Editing a nanobody against a Lacticaseibacillus helix-turn-helix protein

The target is an HTH cro/C1-type domain-containing protein from Lacticaseibacillus, possibly just one domain of it.

Target sequence: MLQRAAKDVKVSIKNRLNERGMTQREIGKMLGISAQQMSRAVAGASGPRDIEIREQIYKILGMDEKEV

The binder is a nanobody, numbered sequentially along its chain.

Starting design: QVQLQESGGGLVQAGGSLRLSCAASGHTSSIISMGWFRQAPGKEREFVGAIQWGSGRTSYADSVKDRFTISRDNAKNTVYLEMNNLKPEDTAVYYCAALLVRTDDSGGKDYEMYWGQGTQVTVSS

Co-folded model of the target and the binder:
Amino acid sequence: MLQRAAKDVKVSIKNRLNERGMTQREIGKMLGISAQQMSRAVAGASGPRDIEIREQIYKILGMDEKEV
Amino acid sequence: QVQLQESGGGLVQAGGSLRLSCAASGHTSSIISMGWFRQAPGKEREFVGAIQWGSGRTSYADSVKDRFTISRDNAKNTVYLEMNNLKPEDTAVYYCAALLVRTDDSGGKDYEMYWGQGTQVTVSS
Repeated sequence: MLQRAAKDVKVSIKNRLNERGMTQREIGKMLGISAQQMSRAVAGASGPRDIEIREQIYKILGMDEKEV
Repeated sequence: QVQLQESGGGLVQAGGSLRLSCAASGHTSSIISMGWFRQAPGKEREFVGAIQWGSGRTSYADSVKDRFTISRDNAKNTVYLEMNNLKPEDTAVYYCAALLVRTDDSGGKDYEMYWGQGTQVTVSS
């Protein structure tokens, strides 16, 4: 049960953050990206940079990149 | 497996200075960044500062800007936090954090984030 619709991206990231005891802010600080860039990526924005950041977040959180 | 070991915490009077160290050991790959967070009793963990390993660029929380300095020793995989003009409000457990990446033979990247166990800093007035 790892498949995610694109509309569920923000919810699944937030759920995994809670499971890991981490915050979005903490990850952004360690990646060296702005809070705005983090917020856009977590909200599922579709720009090339947003997708790159979201994939990095997935890897840090141990999420499946294919959303399967 | 990577282990982060903080050291240098302790008790200091207001206005004093401390220097924290955090060494990364084990299966260290390429470090992207290392940094410091802190947590006072009853409060949420907050960012203190970080250094990007490649560029050396630092960033700091507003509350510690101009008083704290982060530096690194690449050869030792170690980050330092130099704390000056300490105030009672700086009292907290200080945690080291490290973000690492490993590139496999196919060009894929794995990102890993690690946390230390923390070192207590107590600033008495």

The site on the target comprises Glu26, Lys29, Met30, Leu31, Gln56, Lys59 and Ile60 in helices, with Gly21, Met22 and Gly32 in loops. The nanobody meets it with framework residues and its CDR loops. All structures and binding effects here are computed predictions, not experimental findings.

Each mutant is built from the working design, the best so far, and compared with it. Every edit is in the binder.

1. What's the likely effect of K109Q? Prediction: no real change in binding. In CDR3, Lys109 hydrogen-bonds through its backbone to the target's Lys59, while glutamine only grazes that residue. The bond seems to count for little, and the starting sequence remains the working design.

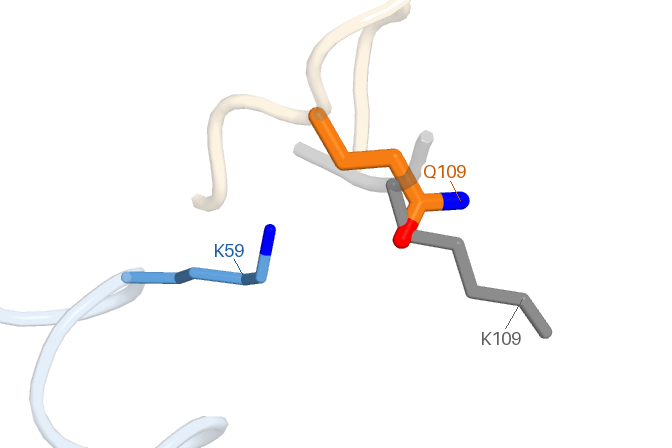
K109Q beside the target's Lys59, with the old side chain gray, the new one orange and target residues blue. Dashes in these pictures mark polar contacts in a single prediction; the text counts only contacts that most of the models share.

2. Is I32L + R57I worse at binding than the working design? Prediction: no, it is better. Position 32 in CDR1 has no steady target contact with either side chain. In CDR2, isoleucine gives up Arg57's hydrogen bond to the backbone of the target's Gly32. These contacts don't explain the gain, and neither edit can be credited alone. Both are carried forward.

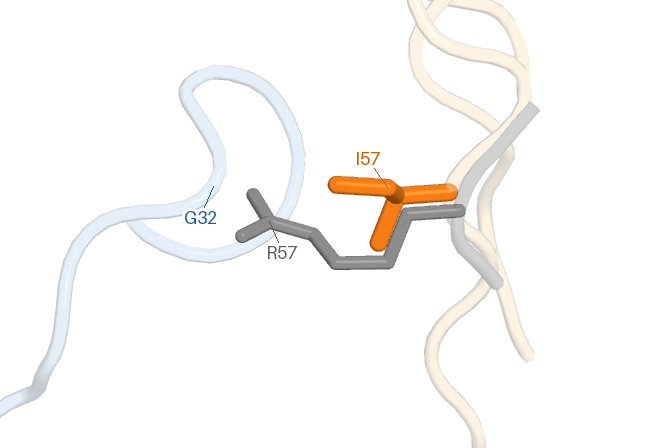
R57I with the target's Gly32.

3. Where does K109W + M113N land relative to the working design? Prediction: below it. Lys109 now only brushes the target's Lys59, and tryptophan finds no steady partner. Met113 in CDR3 lies against the target's Met22, Ile27, Met30 and Ile60, but asparagine keeps only Met22.

The pose also shifts. The binder's Ala50, Gln52 and Trp115 pick up the target's Met30, Leu31 and Met22 respectively, while its Leu99 loses Ile60 and its Tyr111 stops packing against Gln56. A small polar residue probably suits this greasy patch poorly, though either edit could be responsible.

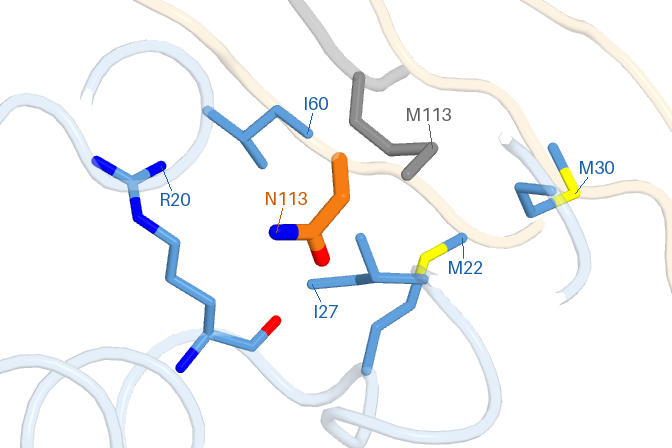
M113N with the target's Arg20, Met22, Ile27, Met30 and Ile60.

4. Is binding preserved, improved or reduced following S33A + D104S? Prediction: greatly reduced, with no reliable pose. Ser33 in CDR1 rests against the target's Met30 and hydrogen-bonds to its backbone, whereas Asp104 in CDR3 has no steady contact. Losing the serine hydroxyl is the likelier cause, but this mutant cannot separate the edits.

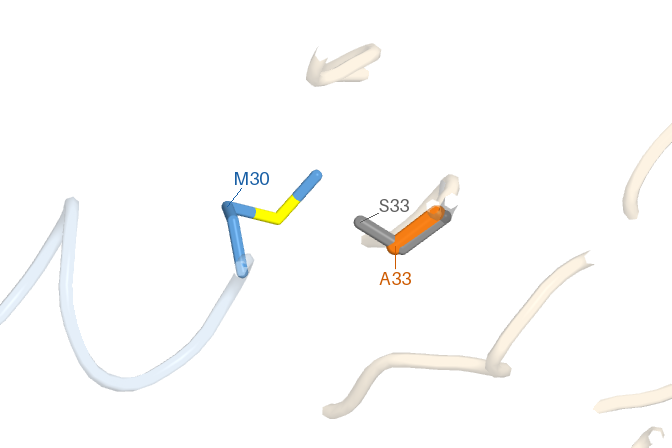
S33A laid onto the earlier design's pose, with the target's Met30.

5. After M113F, does the nanobody bind more or less tightly? Prediction: more tightly. Phenylalanine keeps methionine's contacts with the target's Met22, Met30 and Ile60, though not Ile27. A broad, rigid ring may fit these hydrophobic side chains better than a flexible chain does. Phe113 joins the working design.

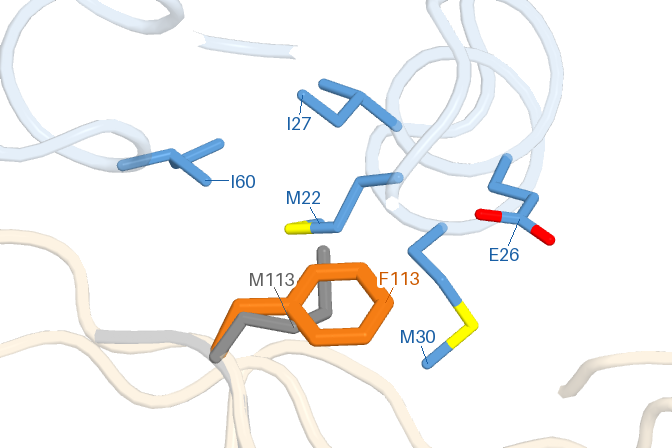
M113F with the target's Met22, Glu26, Ile27, Met30 and Ile60.

6. Does D110N raise, lower or preserve binding? Prediction: it lowers it. Asp110 in CDR3 forms a salt bridge with the target's Lys59, and neutral asparagine makes no steady contact. The neighboring Tyr111 also loses its hydrogen bond and packing with the target's Gln56. In this design, the bridge may help hold that stretch of loop in place.

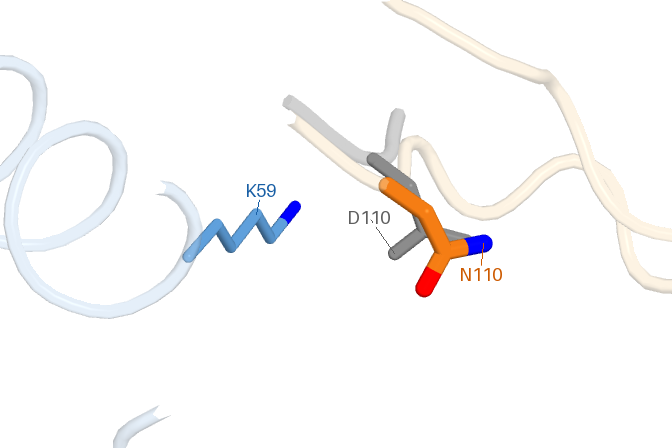
D110N with the target's Lys59.

7. What's the likely effect of F113L? Prediction: a large loss in binding, and no dependable pose. Leucine is hydrophobic too, but smaller and branched. It may be unable to span the target's Met22, Met30 and Ile60 as well as the ring does.

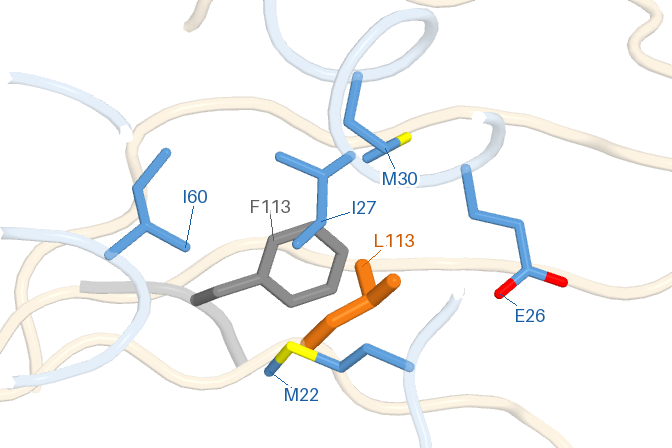
F113L with the target's Met22, Glu26, Ile27, Met30 and Ile60.

8. Is Q52N + F113M a worse binder than the working design? Prediction: yes, far worse, with no trustworthy pose. Gln52 in CDR2 hydrogen-bonds to the backbone of the target's Met30, and asparagine is one carbon shorter. Position 113 also gives up its ring. Mutant 2 has a defined pose and differs from this one only at position 52, which suggests that glutamine's reach matters.

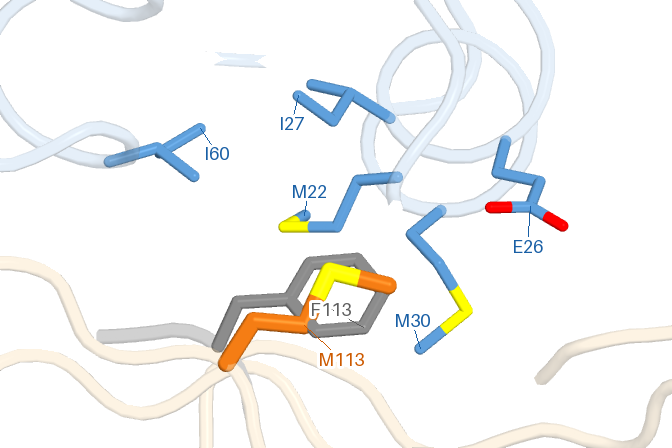
F113M with the target's Met22, Glu26, Ile27, Met30 and Ile60.

9. Where does Y111F land against the working design? Prediction: below it. Tyr111 in CDR3 hydrogen-bonds to the target's Gln56 and packs against Gln56, Lys59 and Ile60. Phenylalanine loses both the bond and the Ile60 contact. The hydroxyl may therefore position the ring as well as supply a polar link.

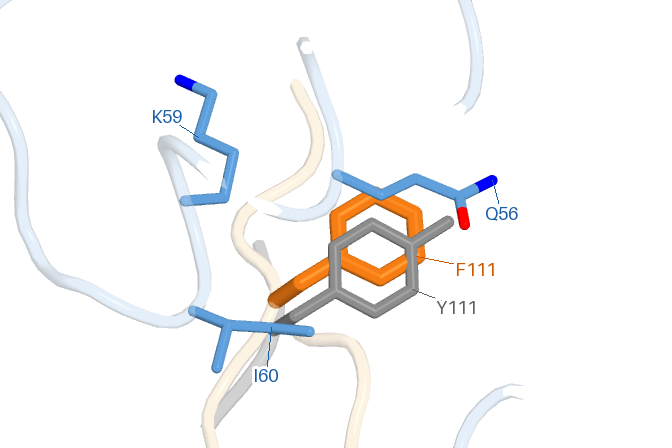
Y111F with the target's Gln56, Lys59 and Ile60.

10. Is binding preserved, improved or reduced following K109Y? Prediction: sharply reduced. Lysine and tyrosine both just graze the target's Lys59, so the contacts offer no explanation. A bulky ring might disturb CDR3, which would fit the tolerated glutamine and the setback in the mutant carrying tryptophan.

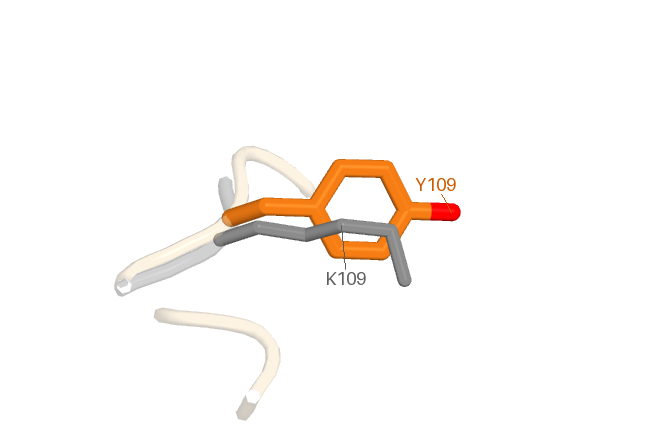
K109Y, with no target residue close enough to draw.

11. After E112P, does the nanobody bind more or less tightly? Prediction: more tightly. Neither side chain at this CDR3 position makes steady target contact, and the binder's Asp110 even loses its salt bridge to the target's Lys59. Proline restricts the backbone, so it may steady the loop between Tyr111 and Phe113, though the contacts don't show this. The edit is kept.

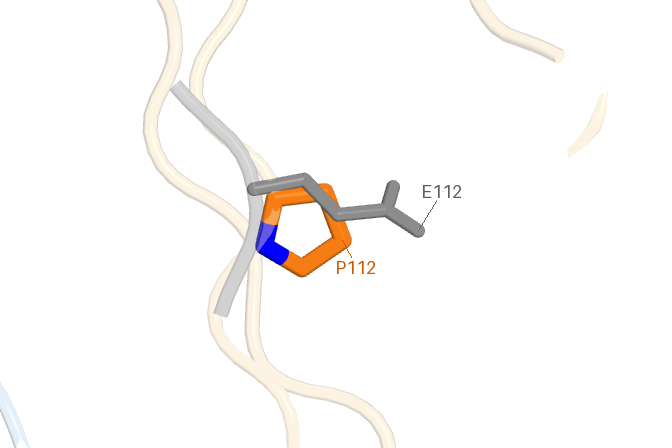
E112P, with no target residue near enough to show.

12. Does R102Y raise, lower or preserve binding? Prediction: it preserves it. Neither arginine nor tyrosine at this CDR3 position engages the target steadily, which may be why trading a charge for a ring matters little. The working design keeps Arg102.

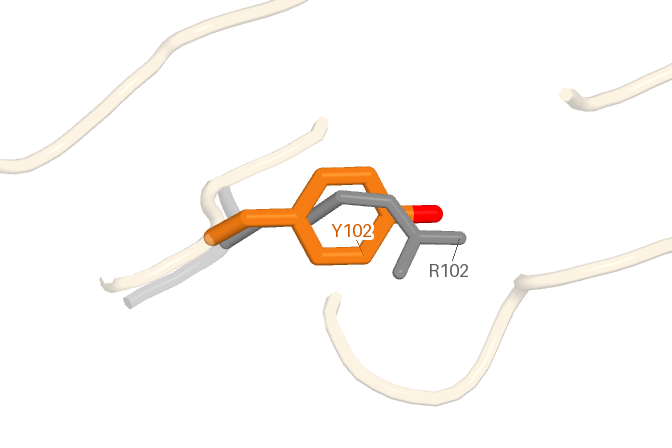
R102Y, with no target residue within drawing range.

13. What's the likely effect of D110N + F113L? Prediction: a large loss in binding. Asp110 now only skims the target's Lys59, and asparagine has no steady contact. Leu113 holds on to the target's Ile60 but loses Met22 and Met30. Given mutant 7, leucine is the stronger suspect.

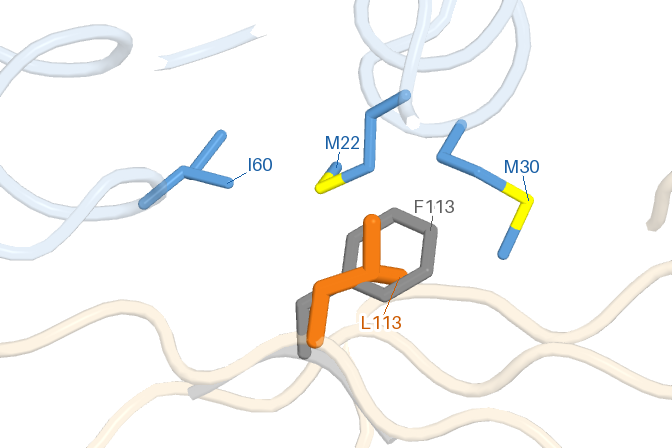
F113L with the target's Met22, Met30 and Ile60.

14. Is S33A worse at binding than the working design? Prediction: yes, far worse, and no reliable pose emerges. Alanine lacks the hydroxyl for Ser33's hydrogen bond to the backbone of the target's Met30. The edit is damaging on its own, which points to that bond as an anchor.

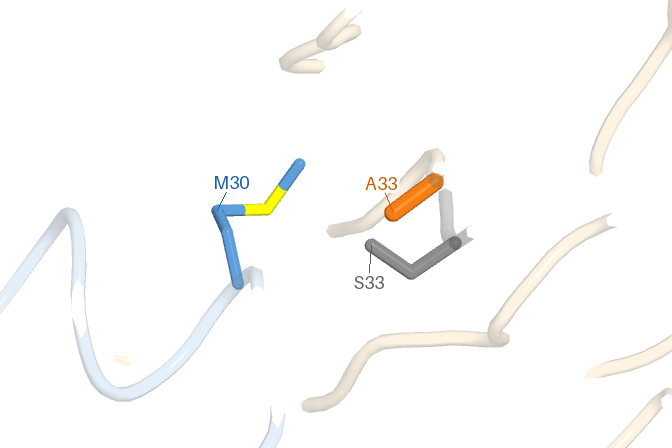
S33A with the target's Met30.

15. Where does D110N land relative to the current working design? Prediction: on par, so Asp110 stays. Aspartate and asparagine both make only glancing contact with the target's Lys59. The same edit was costly in mutant 6, but with Pro112 present there is no salt bridge left to lose. An edit's effect can depend on its neighbors.

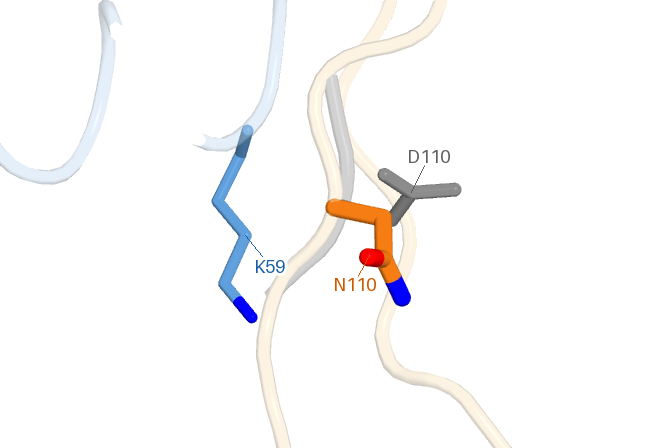
D110N with the target's Lys59.

16. Is binding preserved, improved or reduced following S33A + D110N? Prediction: greatly reduced. Ala33 loses the hydrogen bond and scarcely reaches the target's Met30, while Asn110 drops the faint contact with Lys59. Mutants 14 and 15 test these edits separately and point to S33A as the cause.

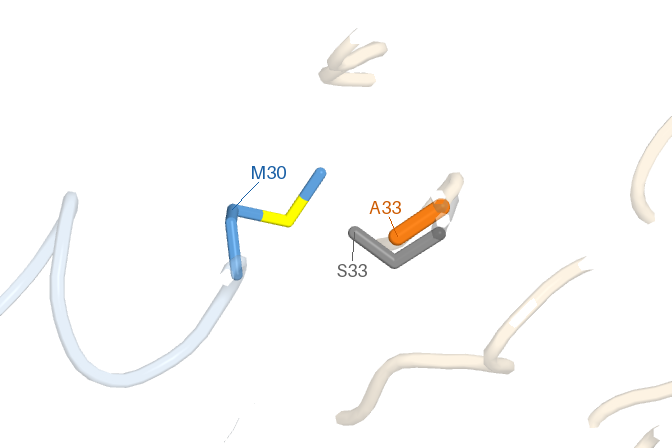
S33A beside the target's Met30.

17. After F113L in the current working design, is binding tighter or weaker? Prediction: much weaker. Here leucine reaches the target's Met22, Met30 and Ile60, just as phenylalanine does, so the contacts alone don't explain the loss. Touching the same residues need not mean filling the space between them equally well.

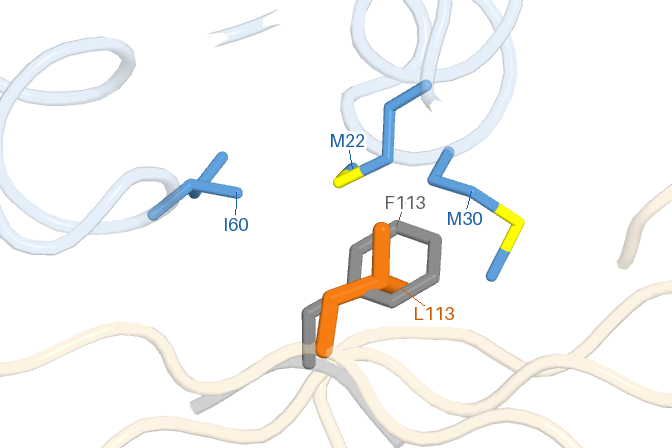
F113L among the target's Met22, Met30 and Ile60.

18. Does R102L + F113M raise, lower or preserve binding? Prediction: it lowers it greatly. Position 102 still has no steady contact. Met113 keeps the target's Met22 and Met30 but loses Ile60. The binder's Ala97 also comes away from Met30, and its Trp115 from Glu26. Losing the ring is the likelier cause, given mutant 5, although R102L is untested alone.

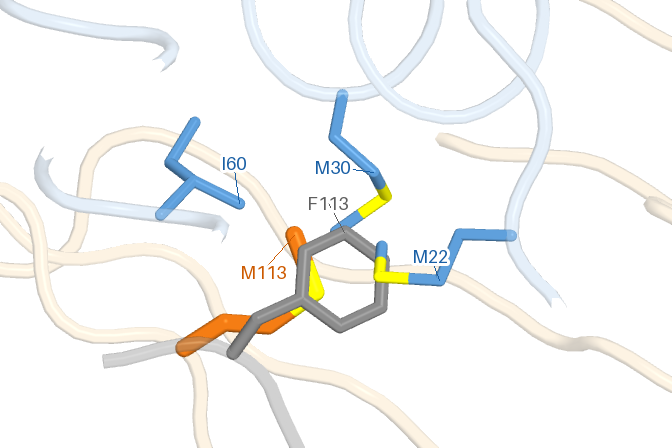
F113M with the target's Met22, Met30 and Ile60.

19. What's the likely effect of S33D? Prediction: a large loss in binding, with no credible pose. Aspartate is larger than serine and, when charged, its side chain cannot donate a hydrogen bond. It probably cannot replace Ser33's link to the backbone of the target's Met30, and it brings a charge up against a hydrophobic residue.

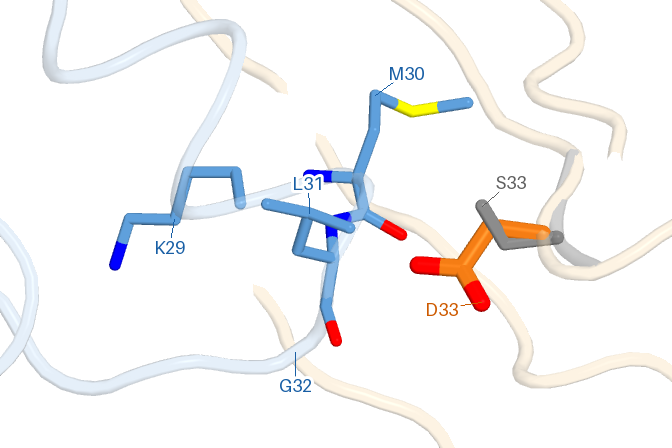
S33D laid onto the earlier design's pose, with the target's Lys29, Met30, Leu31 and Gly32.

The best design overall is mutant 11, which carries I32L + R57I + E112P + M113F. It is predicted to bind far better than the starting design, and its interface is modelled with confidence.

Final design: QVQLQESGGGLVQAGGSLRLSCAASGHTSSILSMGWFRQAPGKEREFVGAIQWGSGITSYADSVKDRFTISRDNAKNTVYLEMNNLKPEDTAVYYCAALLVRTDDSGGKDYPFYWGQGTQVTVSS

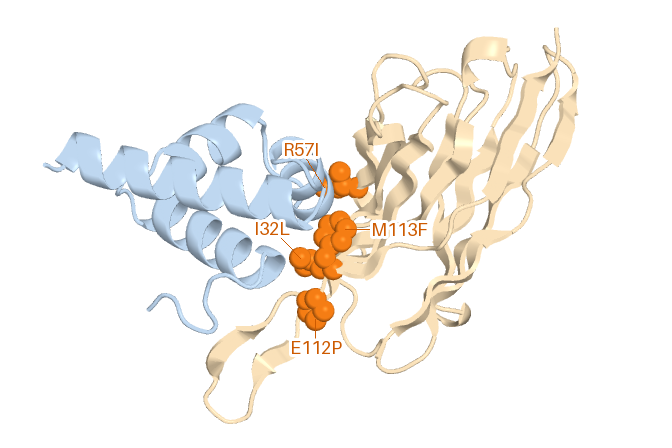
The final complex, with the target pale blue, the binder pale orange and side chains that differ from the start as orange spheres.

So what does this target want? The predictions favor a binder built around the target's Met30. Its backbone takes hydrogen bonds from the binder's small Ser33 and longer Gln52, while Phe37, Ala97, Leu99 and Phe113 pack around the residue. At binder position 113, phenylalanine is the best side chain tried for spanning the target's Met22, Met30 and Ile60. Position 111 favors tyrosine, with a hydroxyl for the target's Gln56 and a ring for Lys59 and Ile60. Proline is favored between them, perhaps for loop shape.

The framework completes the modelled interface, though no mutant tests it. The binder's Arg45 bonds to the backbone of the target's Gly21 and forms a salt bridge with Glu26. Its Phe37 and Trp115 also lie against Glu26, and its Phe47 against Lys29.

The predictions argue against alanine or aspartate at binder position 33, leucine or methionine at 113, phenylalanine at 111 and tyrosine at 109. Asparagine at 52 or 113 and tryptophan at 109 also look unfavorable, though each appears only alongside another edit. There is more room at 102, which tolerates tyrosine, and at 110, which tolerates asparagine once Pro112 is in place.